User: My target is enamine/imine deaminase, and I have an 82-residue minibinder. How does the starting design sit on it?

Target: MSRTLSTENAPAAIGPYVQGVDLGSMIITSGQIPVDPKTGDVPEDVAAQARQSLENVKAIVESAGLKVGDIVKTTVFVKDLNDFATVNAAYEAFFTEHKATFPARSCVEVARLPKDVKIEIEAIAVRR

Starting design: RRLLSERRYRRLAYRELRREIPDFRERDLRRVVFFAFRDTFYAVFYLPDPDARGDGRGERILAIRIDRYSGRLLSAERARLN

The two are predicted to dock like this:
Amino acid sequence: MSRTLSTENAPAAIGPYVQGVDLGSMIITSGQIPVDPKTGDVPEDVAAQARQSLENVKAIVESAGLKVGDIVKTTVFVKDLNDFATVNAAYEAFFTEHKATFPARSCVEVARLPKDVKIEIEAIAVRR
Amino acid sequence: RRLLSERRYRRLAYRELRREIPDFRERDLRRVVFFAFRDTFYAVFYLPDPDARGDGRGERILAIRIDRYSGRLLSAERARLN
């Protein structure tokens, strides 16, 4: 049985989307573009965008009572795979800072992202 | 103990998908995420939500957990991403 996740610490779901869903055994976030939930701003550089998207994912995961270390799968959507090294550095720093093992990951280049951002990240976390 | 092959896990996951959604057609599958964690194989299927209104972007999720050693179904859970 599923329930909708909602937190003020991630960008509000505008329109027909939810921030995430709790399935009991796992939670799944919607894709998180790098909007700052307090200001509505998007950072210019891709490393800051990667960090903001991960912070938004973290907020949704925590709203379900889980933590960054419970994330087991991510999908990273990038506008330009030439940013991959920069994205990887920010991504690695984020999980290392939280003392978390790295989740399984897919990285996909896409034609365009909402608000013309450079990165979007979604995650699956499991309950232990 | 002996792990099942990746092809076996995927076959079991699709079998359960067809059981849960008997009129499932492969062209309706928007994407699927497969991964393993500890003793569990996970399959997360993303499908159109037939009850969604508006722009037709609503998604339905079927999340399937399979024991990596026995192939036993552990759970099949549904959610809507709207």

Model: The binder lays four strands against target strands and nearby loops. On its first strand, Phe35 and Phe37 cover a patch formed by target Val72, Lys73, Ile124, Val126 and Arg128, while binder Arg31 makes a salt bridge with target Glu122. In the middle strands, binder Tyr42, Ala63 and Arg65 meet target Met26, and binder Ile61 meets target Ile28. Binder Glu77, Ala79 and Leu81 run along target Val21, Leu23 and Ser25. Every structure and outcome here is computed, and none is confirmed by experiment.

User: What happens with F35Q, A63M and E77Q together?

Model: They are predicted to impair binding severely, so the start remains the baseline. The design cannot be placed reliably, leaving no new contacts to read. Polar glutamine may poorly replace the Phe35 ring against target Val72, Lys73 and Ile124, or methionine at 63 may crowd target Met26, but the effects cannot be separated here.

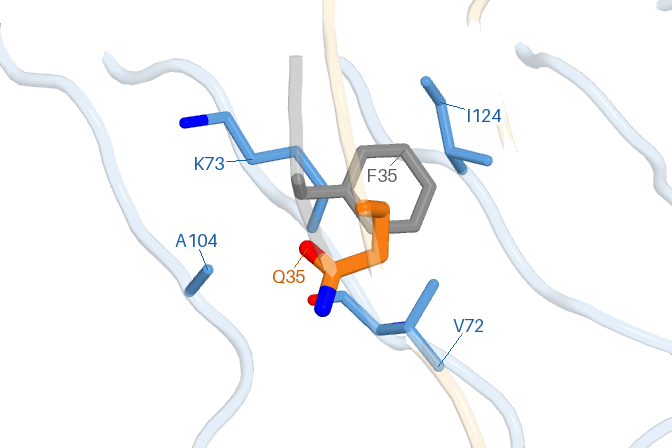
F35Q beside target Val72, Lys73, Ala104 and Ile124, with the old side chain gray, the new one orange and target residues blue. In every panel, a dashed line is a polar contact in that particular model; a bond that most other predictions lack is treated as absent in the text.

User: What about G58A, in a binder loop?

Model: Predicted binding is unchanged, and the change is not kept. Neither glycine nor alanine holds a contact with the target, so the extra methyl group presumably has nothing to work on. Elsewhere, binder Leu81 reaches target Ser30 without evident benefit.

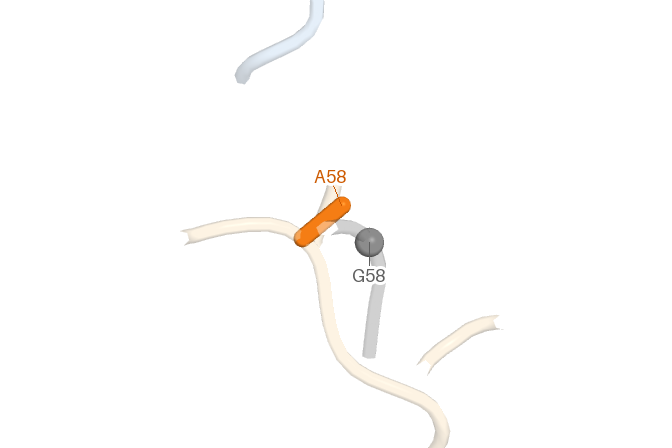
G58A, with no target residue near enough to draw.

User: And F37Y, on the first strand?

Model: It is predicted to be harmless but no better, so the baseline stands. Tyrosine keeps the ring against target Val72 and Val126, though the contact with target Arg128 goes. The ring common to both residues probably does the work.

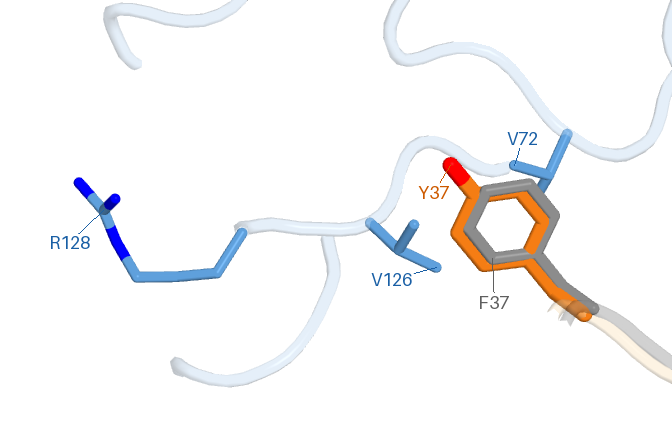
F37Y beside target Val72, Val126 and Arg128.

User: How does E77Q fare alone?

Model: It is predicted to improve binding, and this design becomes the baseline. On the binder's fourth strand, Glu77 lies against target Leu23 and hydrogen-bonds to target Ser25. Gln77 instead bonds to the backbone of that leucine. An amide can donate a hydrogen bond where a carboxylate cannot, which may suit this target loop. The binder's tail also gains contacts, Leu81 with target Thr29 and Ser30 and Asn82 with target Tyr17, while binder Ala79 leaves target Leu23.

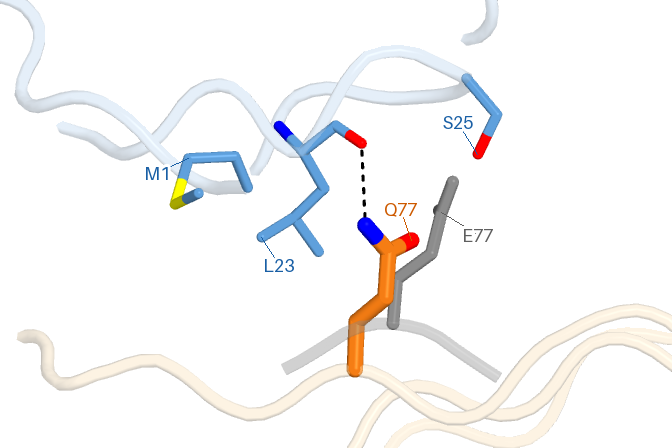
E77Q beside target Met1, Leu23 and Ser25.

User: From there, what do V33A, Q77V and N82Q do?

Model: The predicted effect is neutral, and none is carried forward. Binder Ala33 still reaches target Lys73. Binder Val77 trades the backbone hydrogen bond for nonpolar contact with target Leu23. At the binder's end, Gln82 touches target Pro16 as well as Tyr17, but lacks the backbone hydrogen bond from Asn82 to target Ser30. Gains and losses may cancel.

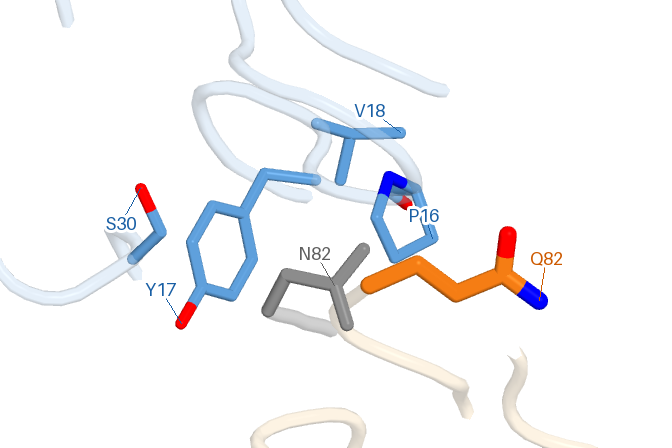
N82Q beside target Pro16, Tyr17, Val18 and Ser30.

User: What about F37I with Y46G?

Model: This design is expected to be a weaker binder and is set aside. Binder Ile37 still meets target Val72 and Val126, but not Arg128. Tyr46, on the binder's second strand, only grazes target Ile28, Glu122 and Ile124, and glycine loses even that. Glycine also tends to destabilize strands, so the cost could come from a looser sheet or from either missing ring.

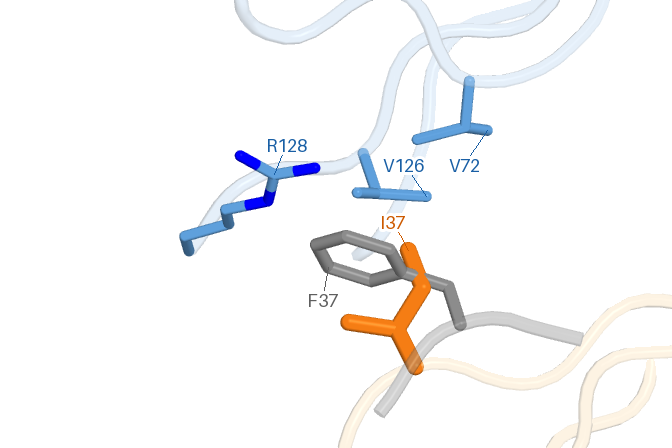
F37I beside target Val72, Val126 and Arg128.

User: What does F37Y do now that the binder has Gln77?

Model: Predicted binding is again unchanged, so Phe37 stays. Either ring covers target Val72 and Val126. Binder Val44 now reaches target Ile28, and binder Arg38 no longer sits near the like charge of target Arg128, but these shifts bring no clear gain.

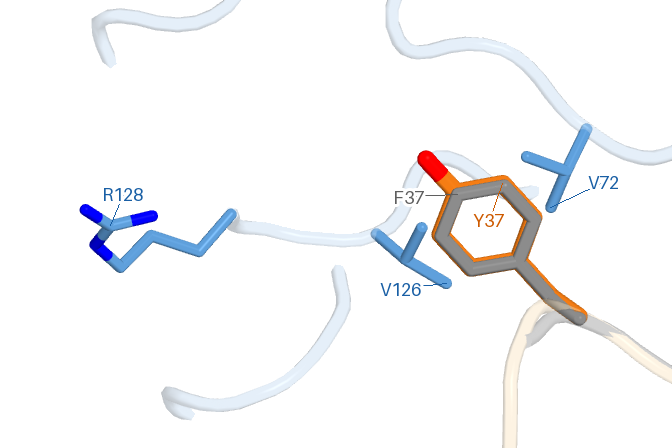
F37Y with target Val72, Val126 and Arg128 around it.

User: And F35H, F37I and L81H together?

Model: The predicted effect is strongly negative, and the baseline stands. No dependable placement emerges for this design. In the baseline, the two binder phenylalanines cover the patch around target Val72, and binder Leu81 rests on target Gly20, Ile28, Thr29 and Ser30. More polar histidines may suit these places poorly, though no single change can be blamed.

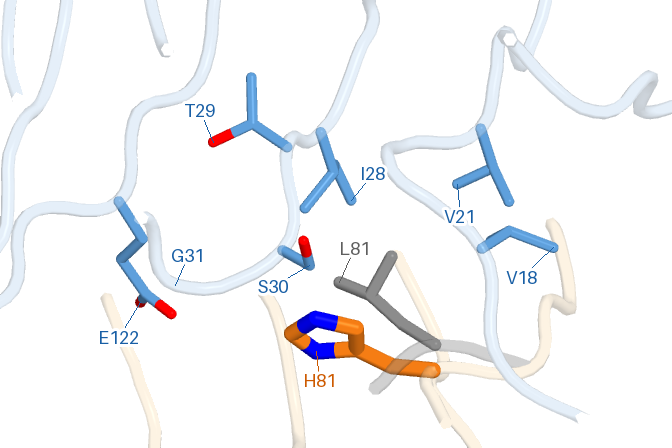
L81H, with the variant laid onto the earlier design's pose, beside target Val18, Val21, Ile28, Thr29 and Ser30.

User: How about R57D, L81M and N82Q?

Model: Together they are predicted to be harmless, without a gain, and are not kept. Binder Arg57, in a loop, touches target Pro114 and forms a salt bridge with target Glu120, whereas Asp57 just brushes target Tyr17. That bridge therefore seems dispensable or compensated. Binder Met81 stays hydrophobic against target Val21 and Ser30, and binder Gln82 pairs its backbone with that of target Tyr17.

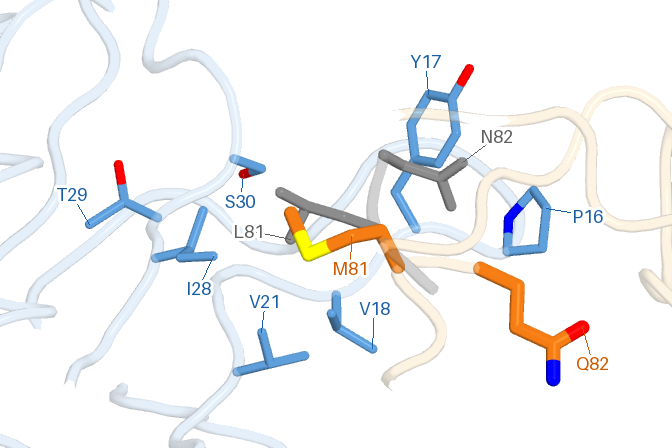
L81M and N82Q beside target Pro16, Tyr17, Val18, Val21, Ile28, Thr29 and Ser30.

User: What comes of D51R, R53P and Q77E?

Model: Predicted binding is reduced, so the baseline holds. Binder Glu77 bonds to target Ser25 instead of the Leu23 backbone, and binder Leu81 loses target Thr29 and Ser30. This mirrors the E77Q design, making the reversal a likely cause. Binder position 51 has no lasting contact either way, and Pro53 loses only a glancing one with target Pro16, although both changes could alter their loop.

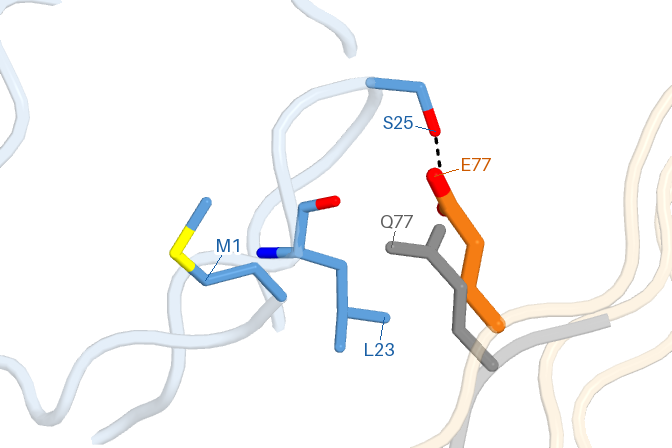
Q77E beside target Met1, Leu23 and Ser25.

User: What about F37Y, I61L and R78Q?

Model: The combination is predicted to be helpful, and all three enter the baseline. Binder Tyr37 keeps target Val72 and Val126, and Leu61, on the binder's third strand, meets target Ile28 as isoleucine does. Binder Arg78 skims target Ser2 and Leu23, while Gln78 skims only the serine. Binder Val44 also gains target Ile28, but it does so with F37Y alone too. Since that change is neutral by itself, leucine's shape or the removed charge may matter, but the contacts do not settle it.

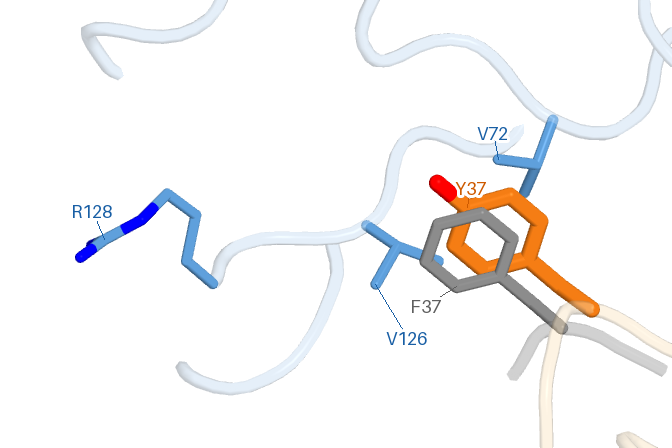
F37Y next to target Val72, Val126 and Arg128.

User: And Y37F with Q77V?

Model: The pair is predicted to impair binding and is dropped. Binder Phe37 covers the same target valines as tyrosine. Binder Val77 still touches target Leu23 but cannot hydrogen-bond to its backbone through the side chain. That loss is a plausible cause, though Q77V also appears in an earlier neutral design, so its cost may depend on the accompanying changes.

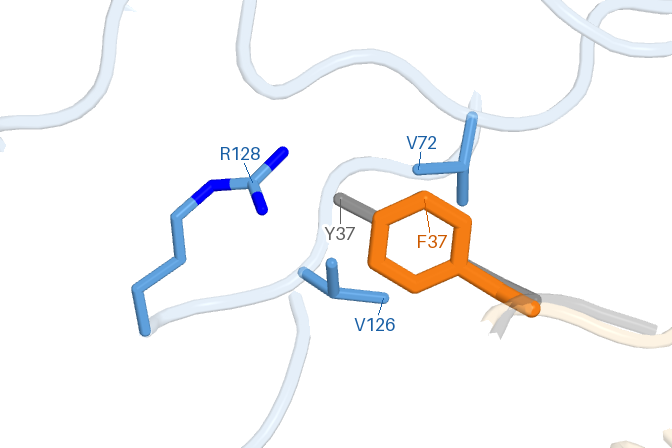
Y37F beside target Val72, Val126 and Arg128.

User: What do R57K, L61F and R65A do?

Model: This design is expected to be a much weaker binder, and the baseline stays. Binder Phe61 spreads beyond target Ile28 to Val21 and Leu23. Binder Ala65 loses the arginine's contacts with target Ser25 and Met26, and binder Lys57 loses a faint one with target Tyr17. The ring may be too bulky, or alanine may leave useful surface uncovered. A wider reach at one position does not guarantee a better fit.

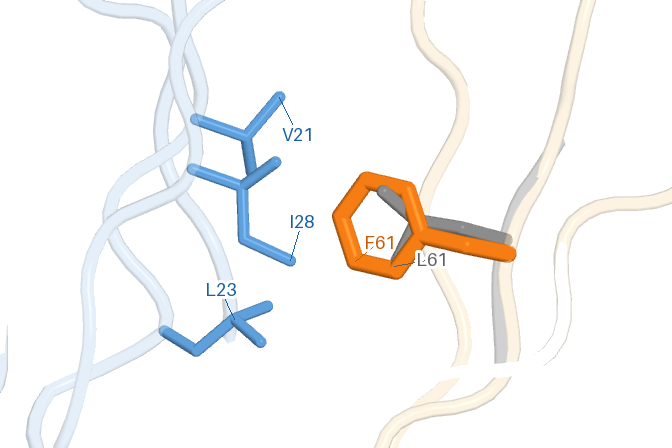
L61F beside target Val21, Leu23 and Ile28.

User: How do R31H, Q77V and N82W fare?

Model: They are predicted to be very harmful, and none is kept. Binder His31 offers target Glu122 a hydrogen bond in place of a salt bridge. Binder Val77 loses the backbone bond and hardly reaches target Leu23. Binder Trp82, despite its size, only brushes target Pro16, Tyr17 and Val18, whereas asparagine rests on that tyrosine. Any of these losses may contribute, and new contacts from binder Val33 and Val44 to target Ile124 do not make up for them.

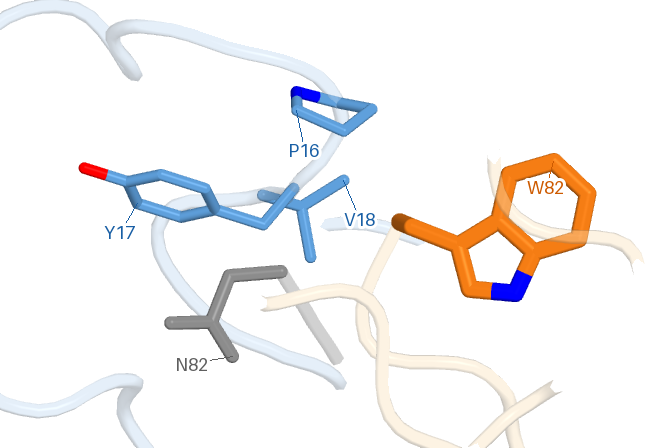
N82W, with the old binder laid onto the new pose, beside target Pro16, Tyr17 and Val18.

User: What about F34R with N82D?

Model: Predicted binding is improved, and both changes join the baseline. Position 34, on the binder's first strand, only grazes target Lys73 with either side chain. Binder Asp82 lightly touches target Pro16 and Tyr17, replacing the asparagine's firmer contact with that tyrosine. These contacts do not explain the gain, and neither change is tried alone.

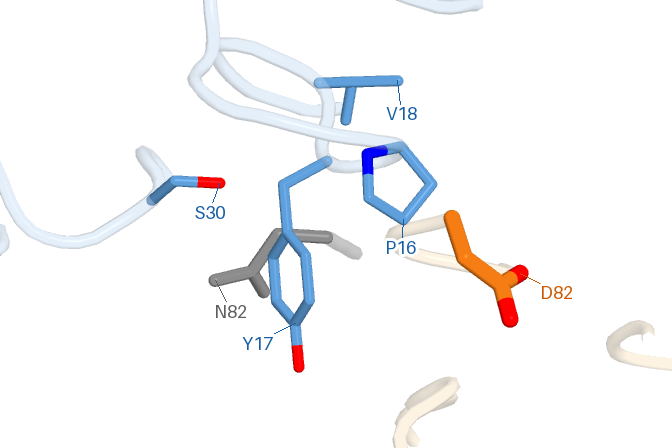
N82D beside target Pro16, Tyr17, Val18 and Ser30.

User: And Y42W, on the second strand?

Model: Predicted binding is sharply reduced, so Tyr42 stays. Both rings lie on target Met26 and Val126. Farther away, however, binder Ala79 loses target Val21, and binder Leu81 loses its backbone hydrogen bond with target Val18. The larger indole may act as a wedge, shifting the binder enough to loosen its tail.

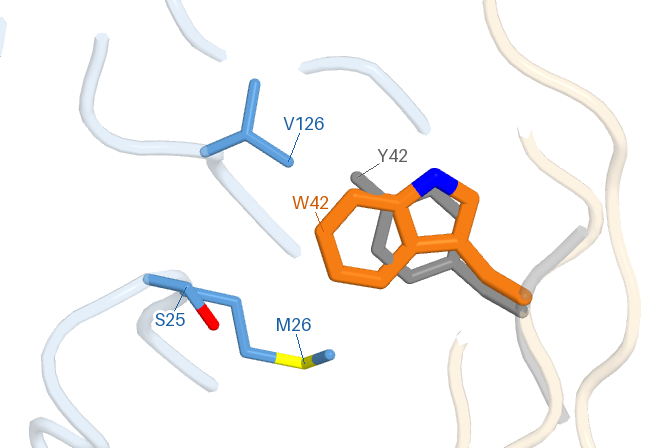
Y42W beside target Ser25, Met26 and Val126.

User: What does D67E do?

Model: The predicted effect is neutral, and the baseline keeps Asp67. Neither acid holds a target contact from this spot on the binder's third strand, so a longer side chain of the same charge probably matters little.

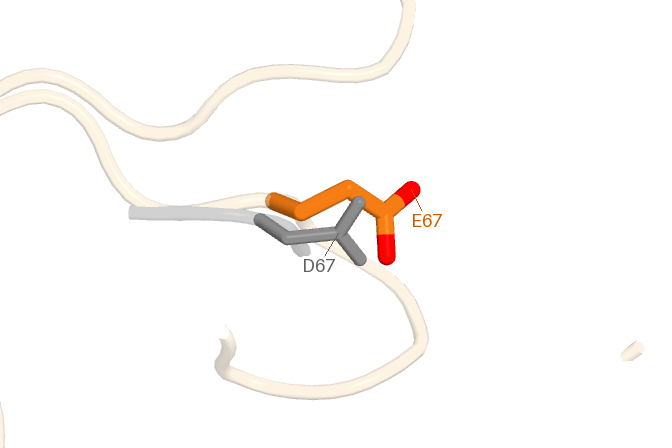
D67E, with no target residue close enough to show.

User: Which design is best overall?

Model: It is the one carrying F34R, F37Y, I61L, E77Q, R78Q and N82D. It is expected to be a much stronger binder than the start, and its interface is predicted with confidence.

Final design: RRLLSERRYRRLAYRELRREIPDFRERDLRRVVRFAYRDTFYAVFYLPDPDARGDGRGERLLAIRIDRYSGRLLSAQQARLD

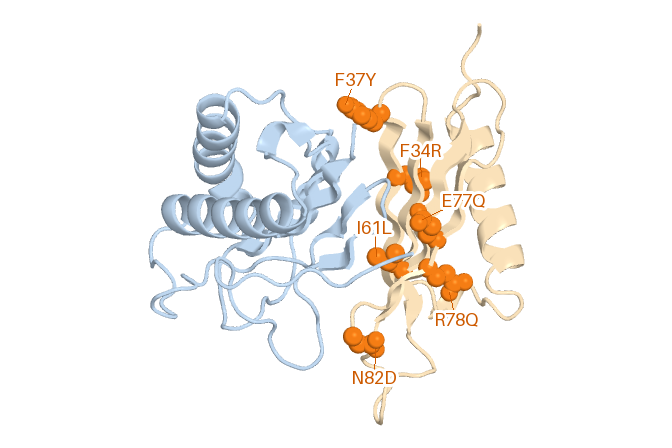
The whole final complex, with the target pale blue, the binder pale orange and side chains that differ from the start as orange spheres.

User: What does this target want from a binder?

Model: The predictions favor a hydrophobic sheet face with well-placed polar groups around it. Binder Phe35 and either phenylalanine or tyrosine at 37 cover target Val72, Ile124 and Val126. Binder Tyr42 fits target Met26 and Val126, binder Val44 and Leu61 meet target Ile28, and binder Ala79 and Leu81 lie on target Val21, with that leucine's backbone bonded to target Val18.

Among polar positions, the clearest preference is glutamine over glutamate at binder 77, facing the backbone of target Leu23. The predictions also favor keeping binder Arg31 by target Glu122 and binder Arg65 by target Ser25, though that evidence comes from combined changes, as does the support for binder Arg34, Leu61, Gln78 and Asp82.

The clearest thing to avoid in the binder is tryptophan at 42. Less certainly, the predictions disfavor polar residues at 35, isoleucine at 37, glycine at 46, phenylalanine at 61, valine at 77, histidine at 81 and tryptophan at 82, all seen only alongside other changes.